Designing a minibinder against a DUF4440 protein

An aspartate sits among aromatic and aliphatic side chains on the strands of our target, a DUF4440 domain-containing protein from Bacteroidota, placing a negative charge in an otherwise greasy pocket. Its partner here is a helical minibinder of 66 residues. All structures are computer models, and every effect on binding is predicted from them rather than measured.

Target sequence: MKKLPFFLLLALVMGNCQPAPQTSEKETMEKAEQEIRQAEEAFAAMAGREGVPAAFIAFAADSAVLNRNNRIIKGKAAIRDYFAQSTLKNVSLQWAPEFVEASASGDMGYTYGPFRFSAVDTAGQKIEAEGLFHTVWKKQPDGQWKFVYD

Starting binder: SEEEDEEFAKKAKEVYDSMSFEDKQLFYDEFPDMAMMMGRGNGNMTPETELIFAKKLKEFMDKKNQ

Structure prediction before any mutation:
């Protein structure tokens, strides 16, 4: 009466709660990776056309963190202030994503790639640096991708 | 001379690497552009850029020792 049908029903219910197939998870990851790469490329393009401060403000999440040679700039308001403090002229920052990987959930991922930086200080001295960026991206509630760490 | 500048920059890098995290924040509070001139992350500066950084770091350390 309750013995076999109850256990069979419970087993069927638990069996039907299997995780999504691997192909669905792979498709979710690949879609997110494509979107993050596009966001990174749009970010770099905006920096070139509209300037570095505008691009960083537009692509930063509200809680974003910048790390610049162990200077920690926490939050979008602080990032805005950080760029407003600069006296550098002719700022150029160029980069491209070499690598992108997204989480299985498709709502977070990271990138790295080369960057090149140049500027001129108030004394007219040339400033140049290059290296690798590392950026963590998170899908926002409104569906846009913004960086949470750079 | 270039050799003197390289020696100065190398010594400044050693001082910087030995600084506490908090002292680094104070340095960047006084000289905000010194963080920005690294570009993104742990950039490699040209020798000329390293010298600019080193001079500002010495300025900071000289004030701290007064």
């Amino acid at each position: 009466m309750k013995k076999l049908p109850f256990f069979l029903l419970l087993a069927l219910v638990m069996g039907n709660c299997q995780p999504a197939p691997q192909t669905s998870e792979k498709e979710t990851m690949e879609k997110a990776e494509q979107e993050i790469r596009q966001a990174e490329e749009a970010f770099a393009a905006m920096a070139g056309r509209e300037g570095v401060p505008a691009a960083f403000i537009a692509f930063a999440a509200d809680s974003a963190v910048l790390n610049r040679n162990n200077r920690i700039i926490k939050g979008k308001a602080a990032i805005r202030d950080y760029f407003a403090q600069s006296t550098l002229k002719n700022v150029s920052l160029q980069w491209a994503p070499e690598f992108v990987e997204a989480s299985a959930s498709g709502d977070m991922g990271y990138t790295y790639g080369p960057f090149r930086f140049s500027a001129v200080d108030t004394a007219g001295q040339k400033i140049e640096a290059e290296g690798l960026f590392h950026t963590v991206w998170k899908k926002q509630p409104d569906g846009q991708w913004k960086f949470v760490y750079d | 001379s270039e050799e003197e500048d390289e020696e100065f920059a190398k010594k400044a890098k050693e001082v910087y690497d030995s600084m506490s995290f908090e002292d680094k924040q104070l340095f960047y509070d006084e000289f905000p552009d010194m963080a920005m001139m690294m570009g993104r992350g742990n950039g490699n500066m040209t020798p000329e850029t390293e010298l600019i950084f080193a001079k500002k770091l010495k300025e900071f350390m000289d004030k701290k020792n007064q």

That aspartate is the target's D150, and in the starting model the binder's R40 reaches from a loop to pair with it. The binder's second helix lies against target residues N69 to I72, its third meets the target between Y82 and L88, and the end of its long loop and its fourth helix follow the target strand from Q125 to E130. Each round makes mutations in the running best binder and is judged against it.

What happens when the first round combines Q25H, N44R and T46S? The result is a predicted gain, and all three are carried forward. The binder's Q25 hydrogen bonds to the backbone of target N70 and I72, whereas histidine rests against target R71. Binder positions 44 and 46 keep their backbone bonds to target E130 and E128, which need no particular side chain. Some contacts disappear, including those of binder Y16 with target N69, so the source of the gain is unclear.

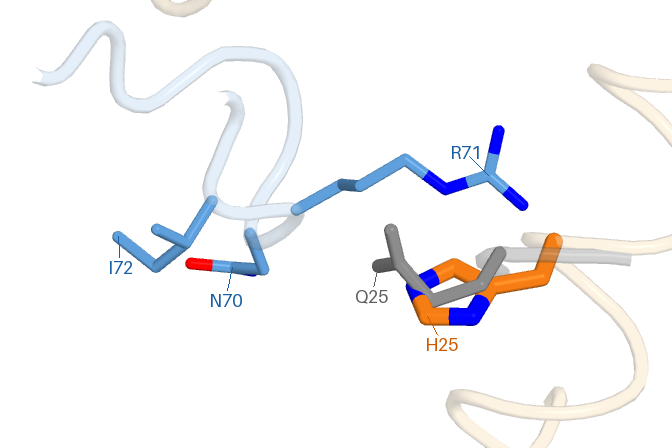
Q25H beside target N70, R71 and I72, with the old side chain gray, the new one orange and the target's residues blue. Each close-up shows one of several predicted models, with close polar atoms joined by dashes; some don't hold up in repeat predictions, and the text doesn't count them.

How does the binder take two isoleucines, A35I and T49I? It suffers a large predicted loss. In the third helix, binder I35 presses against target R68, R71 and Y82, where alanine hardly reaches the surface. In the fourth, binder I49 still touches target I127 but has no hydroxyl to bond with the backbone of target E128. That missing bond is a plausible cost, though the bulk at position 35 could also contribute.

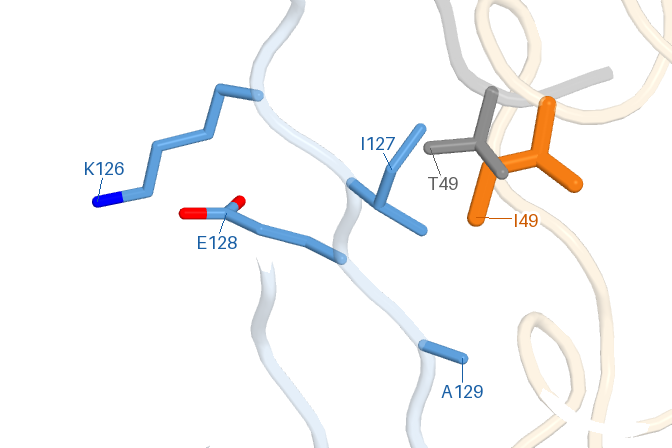
T49I with target K126, I127, E128 and A129.

And T49N on its own? This too gives a large predicted loss. Asparagine stays against target I127 and bonds to the backbone of both K126 and E128, but binder S46 loses its backbone bond to target E128. Perhaps the amide makes its extra bond at the expense of the main-chain pairing next door.

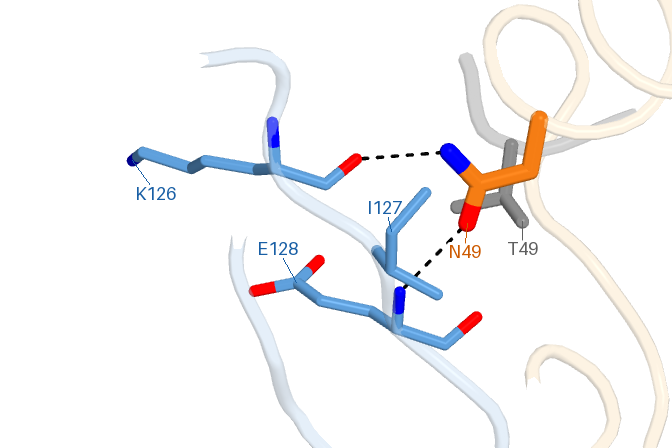
T49N with target K126, I127 and E128.

What does N42H do in the binder's long loop? A loss is predicted. Asparagine hydrogen bonds to the backbone of target L132, while with histidine the link runs from backbone to backbone. The small amide may suit this spot better than a ring, and new contacts elsewhere, such as binder M37 with target F117, do not make up the difference.

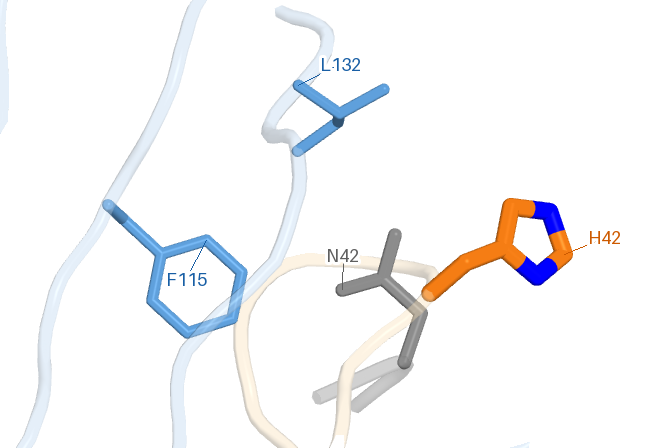
N42H with target F115 and L132.

How about an acid in the fourth helix, T49D? The predicted loss is large. Aspartate keeps both the contact with target I127 and the bond to the E128 backbone, so the contacts do not explain it. One possibility is that a charge is costly to strip of water beside a hydrophobic side chain on an already acidic strand.

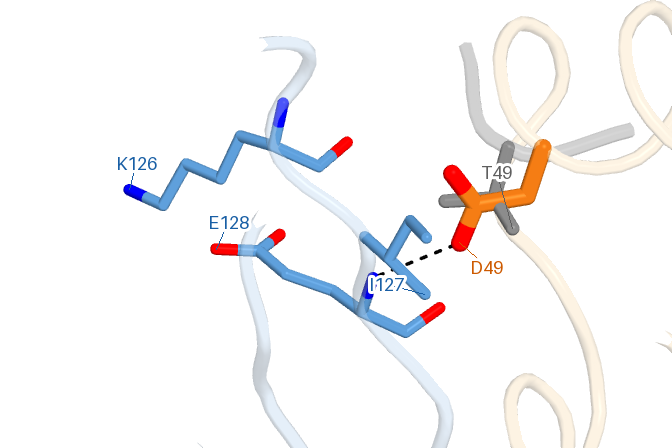
T49D with target K126, I127 and E128.

What follows from a pair of tyrosines, R40Y and I52Y? A large predicted loss follows. Binder R40 lies against target L93, W95, F115 and F133 and forms a salt bridge with D150. Tyrosine gives all of this up and only grazes target N69. Binder Y52 adds a hydrogen bond to target D121 and contact with I127, so the vacated pocket is the likelier cause.

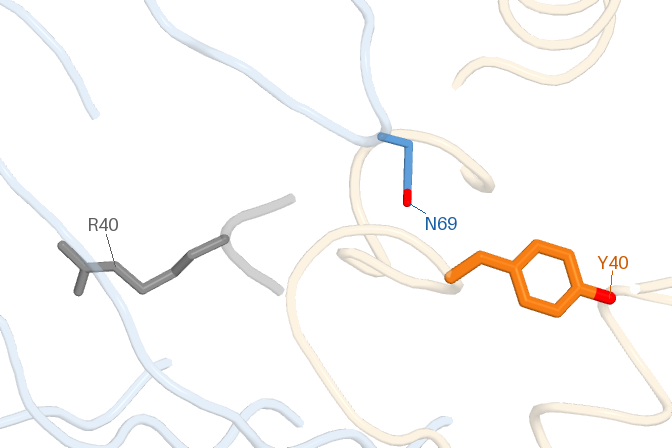
R40Y with target N69, the old binder laid onto the new pose.

Where does Y28N, in the second helix, leave us? It leaves us with a predicted loss. The binder's tyrosine leans on target N69, and asparagine keeps that contact while adding hydrogen bonds to it. Farther off, however, binder R40 slips away from target L93 and W95. The large ring may help set how the whole binder sits.

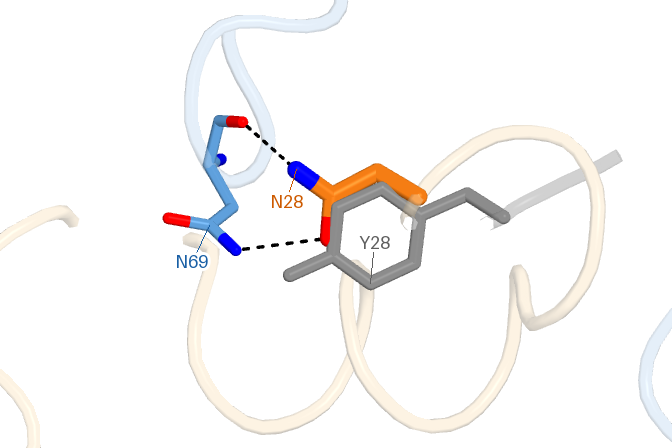
Y28N with target N69.

What if M37F and G41K arrive together? The pair brings a predicted loss. Binder F37 extends methionine's contact with target I127 to F117 and A129, while K41, like the glycine before it, only skims the target. Binder R40 again loses target L93 and W95. Either the added ring or the removal of a flexible glycine might shift the loop, and this round cannot separate them.

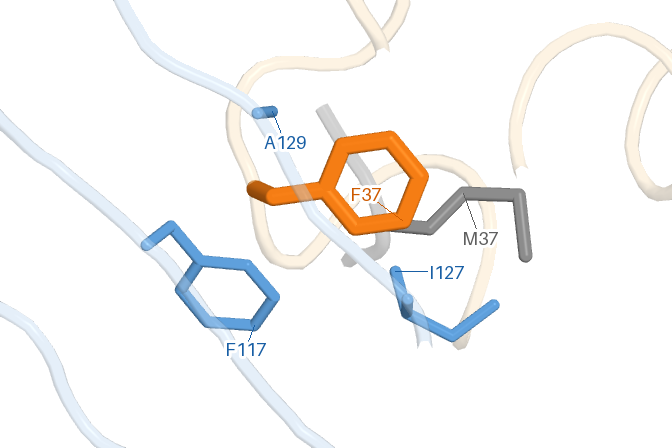
M37F with target F117, I127 and A129.

What would you expect from A35D? It yields a predicted gain and joins the running best. Alanine scarcely reaches target N69 and Y82, but aspartate hydrogen bonds to both and sits against the tyrosine. A short carboxylate appears well matched to these neighbouring donors, an amide and a phenol, and here a single mutation can take the credit.

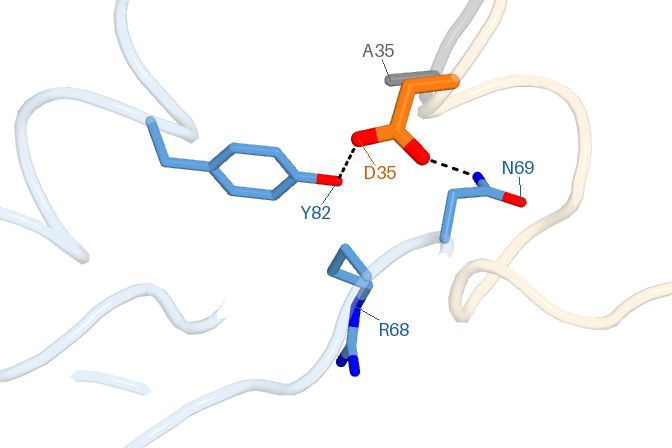
A35D with target R68, N69 and Y82.

How does the loop respond to R40G with R44P? The prediction is a loss. Glycine has no side chain to fill the pocket or pair with target D150. Proline preserves the backbone bond to target E130 but drops the salt bridge that binder R44 makes to it in the running best. Binder N42 also lets go of target L132, so several costs may add up.

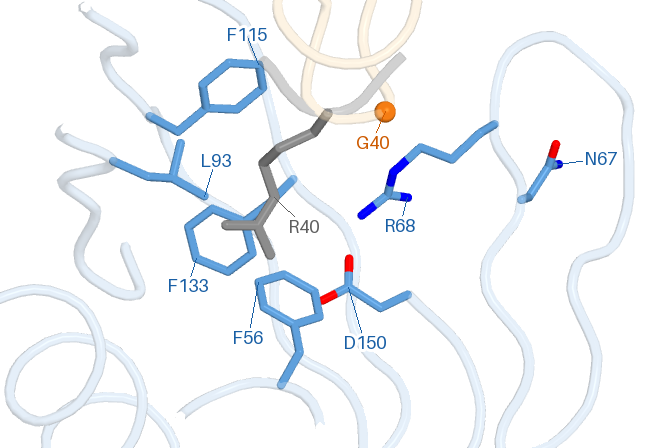
R40G with target F56, N67, R68, L93, F115, F133 and D150.

And H25Y together with R40K? Predicted binding is essentially unchanged, and the running best stands. Lysine loses the backbone bond to target R68 but touches the same pocket walls and pairs with D150, which suggests that a long chain with a positive tip is what matters there. Binder Y25 rests on target R71 as histidine does, and bonds to the N70 backbone in place of R71.

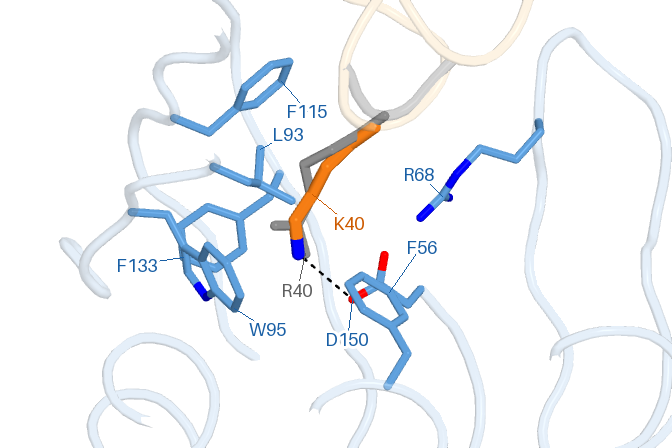
R40K with target F56, R68, L93, W95, F115, F133 and D150.

What comes of removing a hydroxyl with Y28F? A predicted loss comes of it. Either ring lies against target N69, so the local contacts offer no explanation. Binder R44 does lose its salt bridge with target E130, though the connection to this mutation is uncertain.

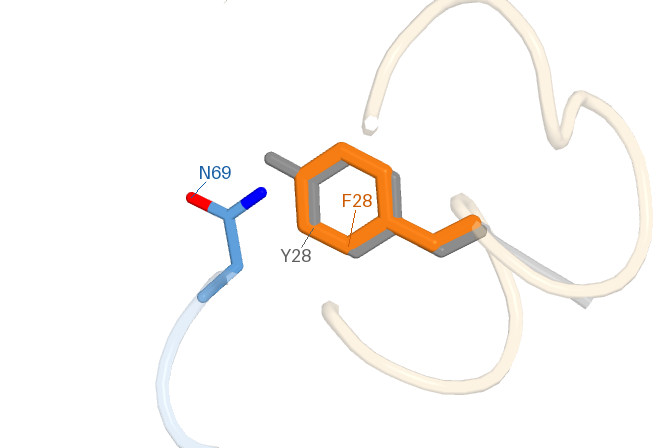
Y28F with target N69.

How do two leucines, F21L and M45L, fare? They produce a predicted gain, and both are kept. Binder L21 touches target N70 as phenylalanine does, and position 45 stays at the fringe of target E128 and A129. The contacts do not account for the gain, and neither leucine can be singled out.

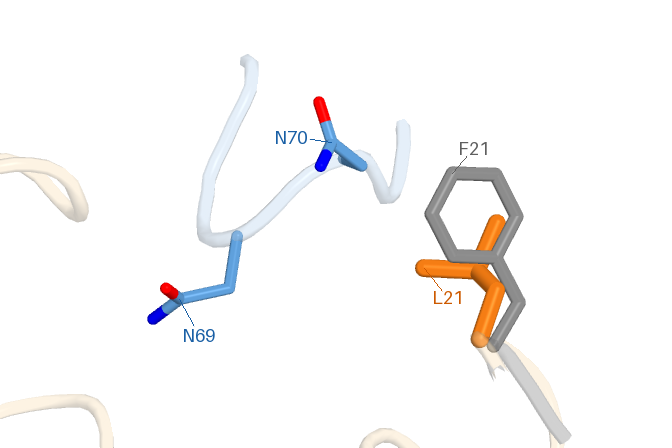
F21L with target N69 and N70.

What happens when A9I accompanies Y28F? The round ends in a predicted loss. Binder position 9, in the first helix, has no lasting contact with the target in either form, and F28 remains against target N69. The bond from binder N42 to the backbone of target L132 disappears, although neither mutation is an obvious cause.

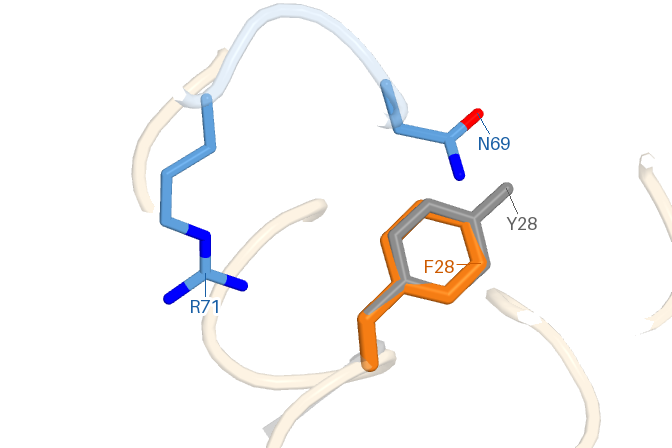
Y28F with target N69 and R71.

And when Y28F is paired with F31Q? Again a loss is predicted. Binder position 31 stays off the target and F28 stays on target N69, but binder M36 leaves target Y82, and binder R40 loses its hold on target R68 and L93. Every design carrying Y28F has fallen behind, which suggests the hydroxyl matters in a way these contacts do not show.

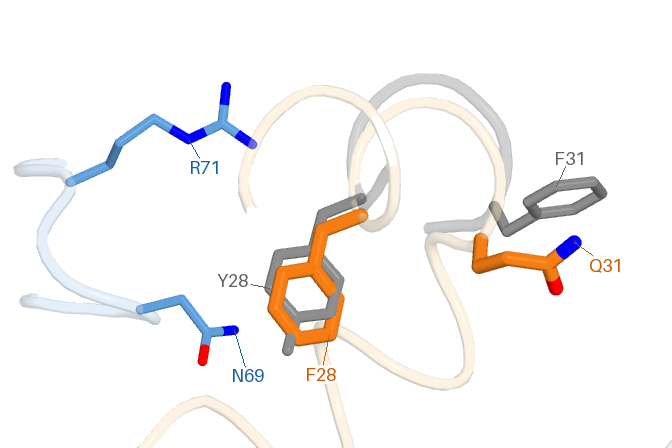
Y28F and F31Q with target N69 and R71.

What does trimming a side chain with T49A do? It gives a predicted loss. Alanine still touches target I127 but cannot make threonine's bond to the E128 backbone, although binder S46 picks one up. Since asparagine and aspartate keep that bond and fare worse still, threonine's advantage probably lies in combining a hydroxyl with a compact, neutral shape.

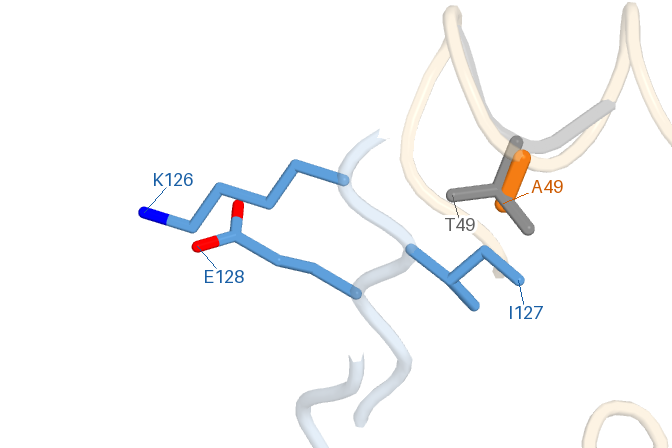
T49A with target K126, I127 and E128.

What about Y28E with T49I? Here the predicted loss is large. The model cannot place this binder on the target reliably, so there are no new contacts to interpret. The mutations remove the ring beside target N69 and the hydroxyl beside target E128, each at a position already sensitive to single changes.

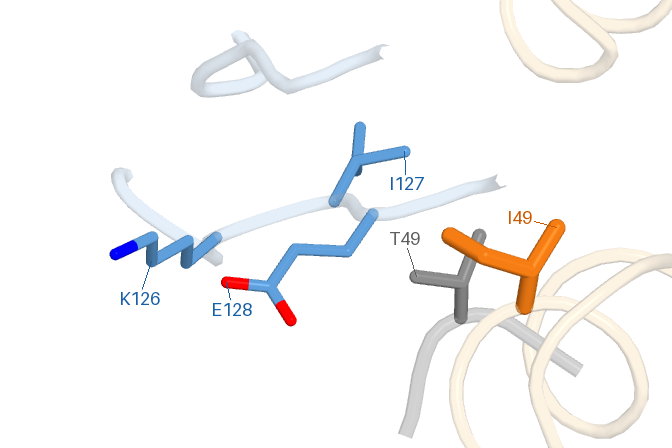
T49I with target K126, I127 and E128.

How does one more methylene, D33E, affect the third helix? It leads to a predicted loss. Binder D33 hydrogen bonds to target S86 and T87, including the T87 backbone, while glutamate retains only a contact with target L88. The charge is the same, so the longer chain probably carries the carboxylate past the donors in this loop.

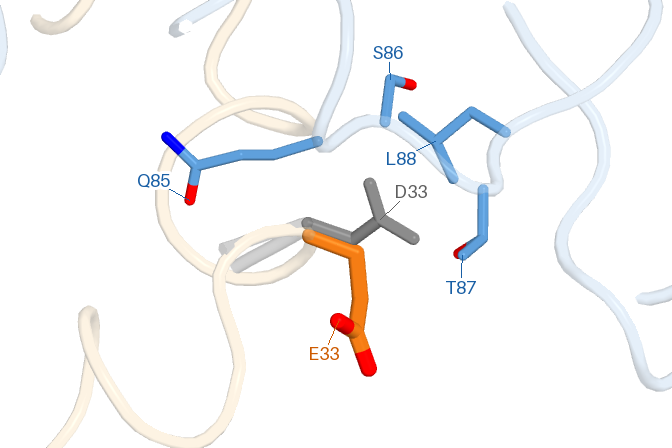
D33E with target Q85, S86, T87 and L88.

What does Y16T change in the first helix? Predicted binding holds about level, and the mutation is not adopted. In the running best, binder Y16 only brushes target N69, and threonine makes no persistent contact, so there seems to be little at stake.

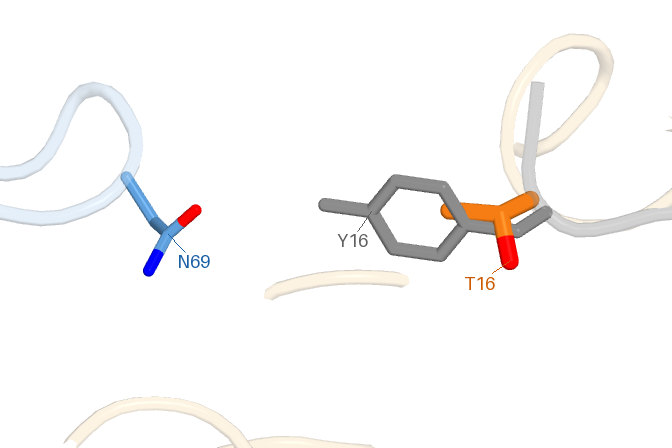
Y16T with target N69.

The best design overall is the one from round thirteen, carrying F21L, Q25H, A35D, N44R, M45L and T46S. It shows a large predicted gain over the start, and its interface is modelled with confidence.

Final binder: SEEEDEEFAKKAKEVYDSMSLEDKHLFYDEFPDMDMMMGRGNGRLSPETELIFAKKLKEFMDKKNQ

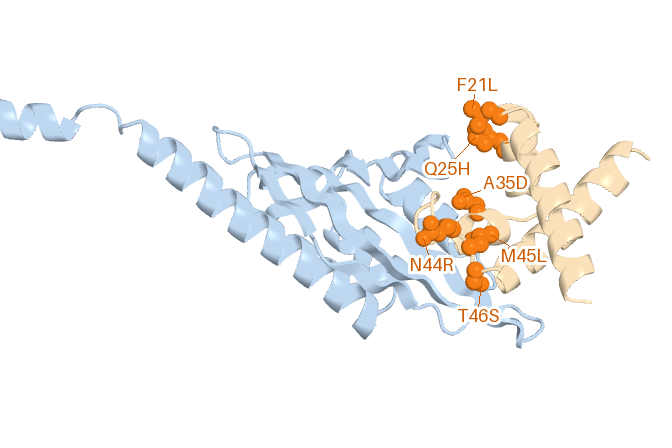
The whole final complex, with the target pale blue, the binder pale orange and the side chains that differ from the start as orange spheres.

So what does this target want from a binder? The predictions favor a long, positively charged side chain at binder position 40, lying against target L93, W95, F115 and F133 and pairing with D150. Arginine serves, and lysine appears to as well. They favor short acids on the third helix, D33 for the target's S86 and T87 and D35 for its N69 and Y82. Along the target's strands they favor backbone pairing from binder positions 44 and 46, asparagine at 42 and especially threonine at 49. Beside target N69 they prefer tyrosine at binder position 28, with binder L21 and H25 resting on target N70 and R71, though those two were never changed alone.

The predictions argue against emptying the pocket, lengthening binder D33, or replacing binder T49, Y28 or N42 with the alternatives tried. Extra bulk or an extra hydrogen bond is no assurance of a predicted gain, since several designs that add one locally also loosen their modelled grip on the pocket or the strand.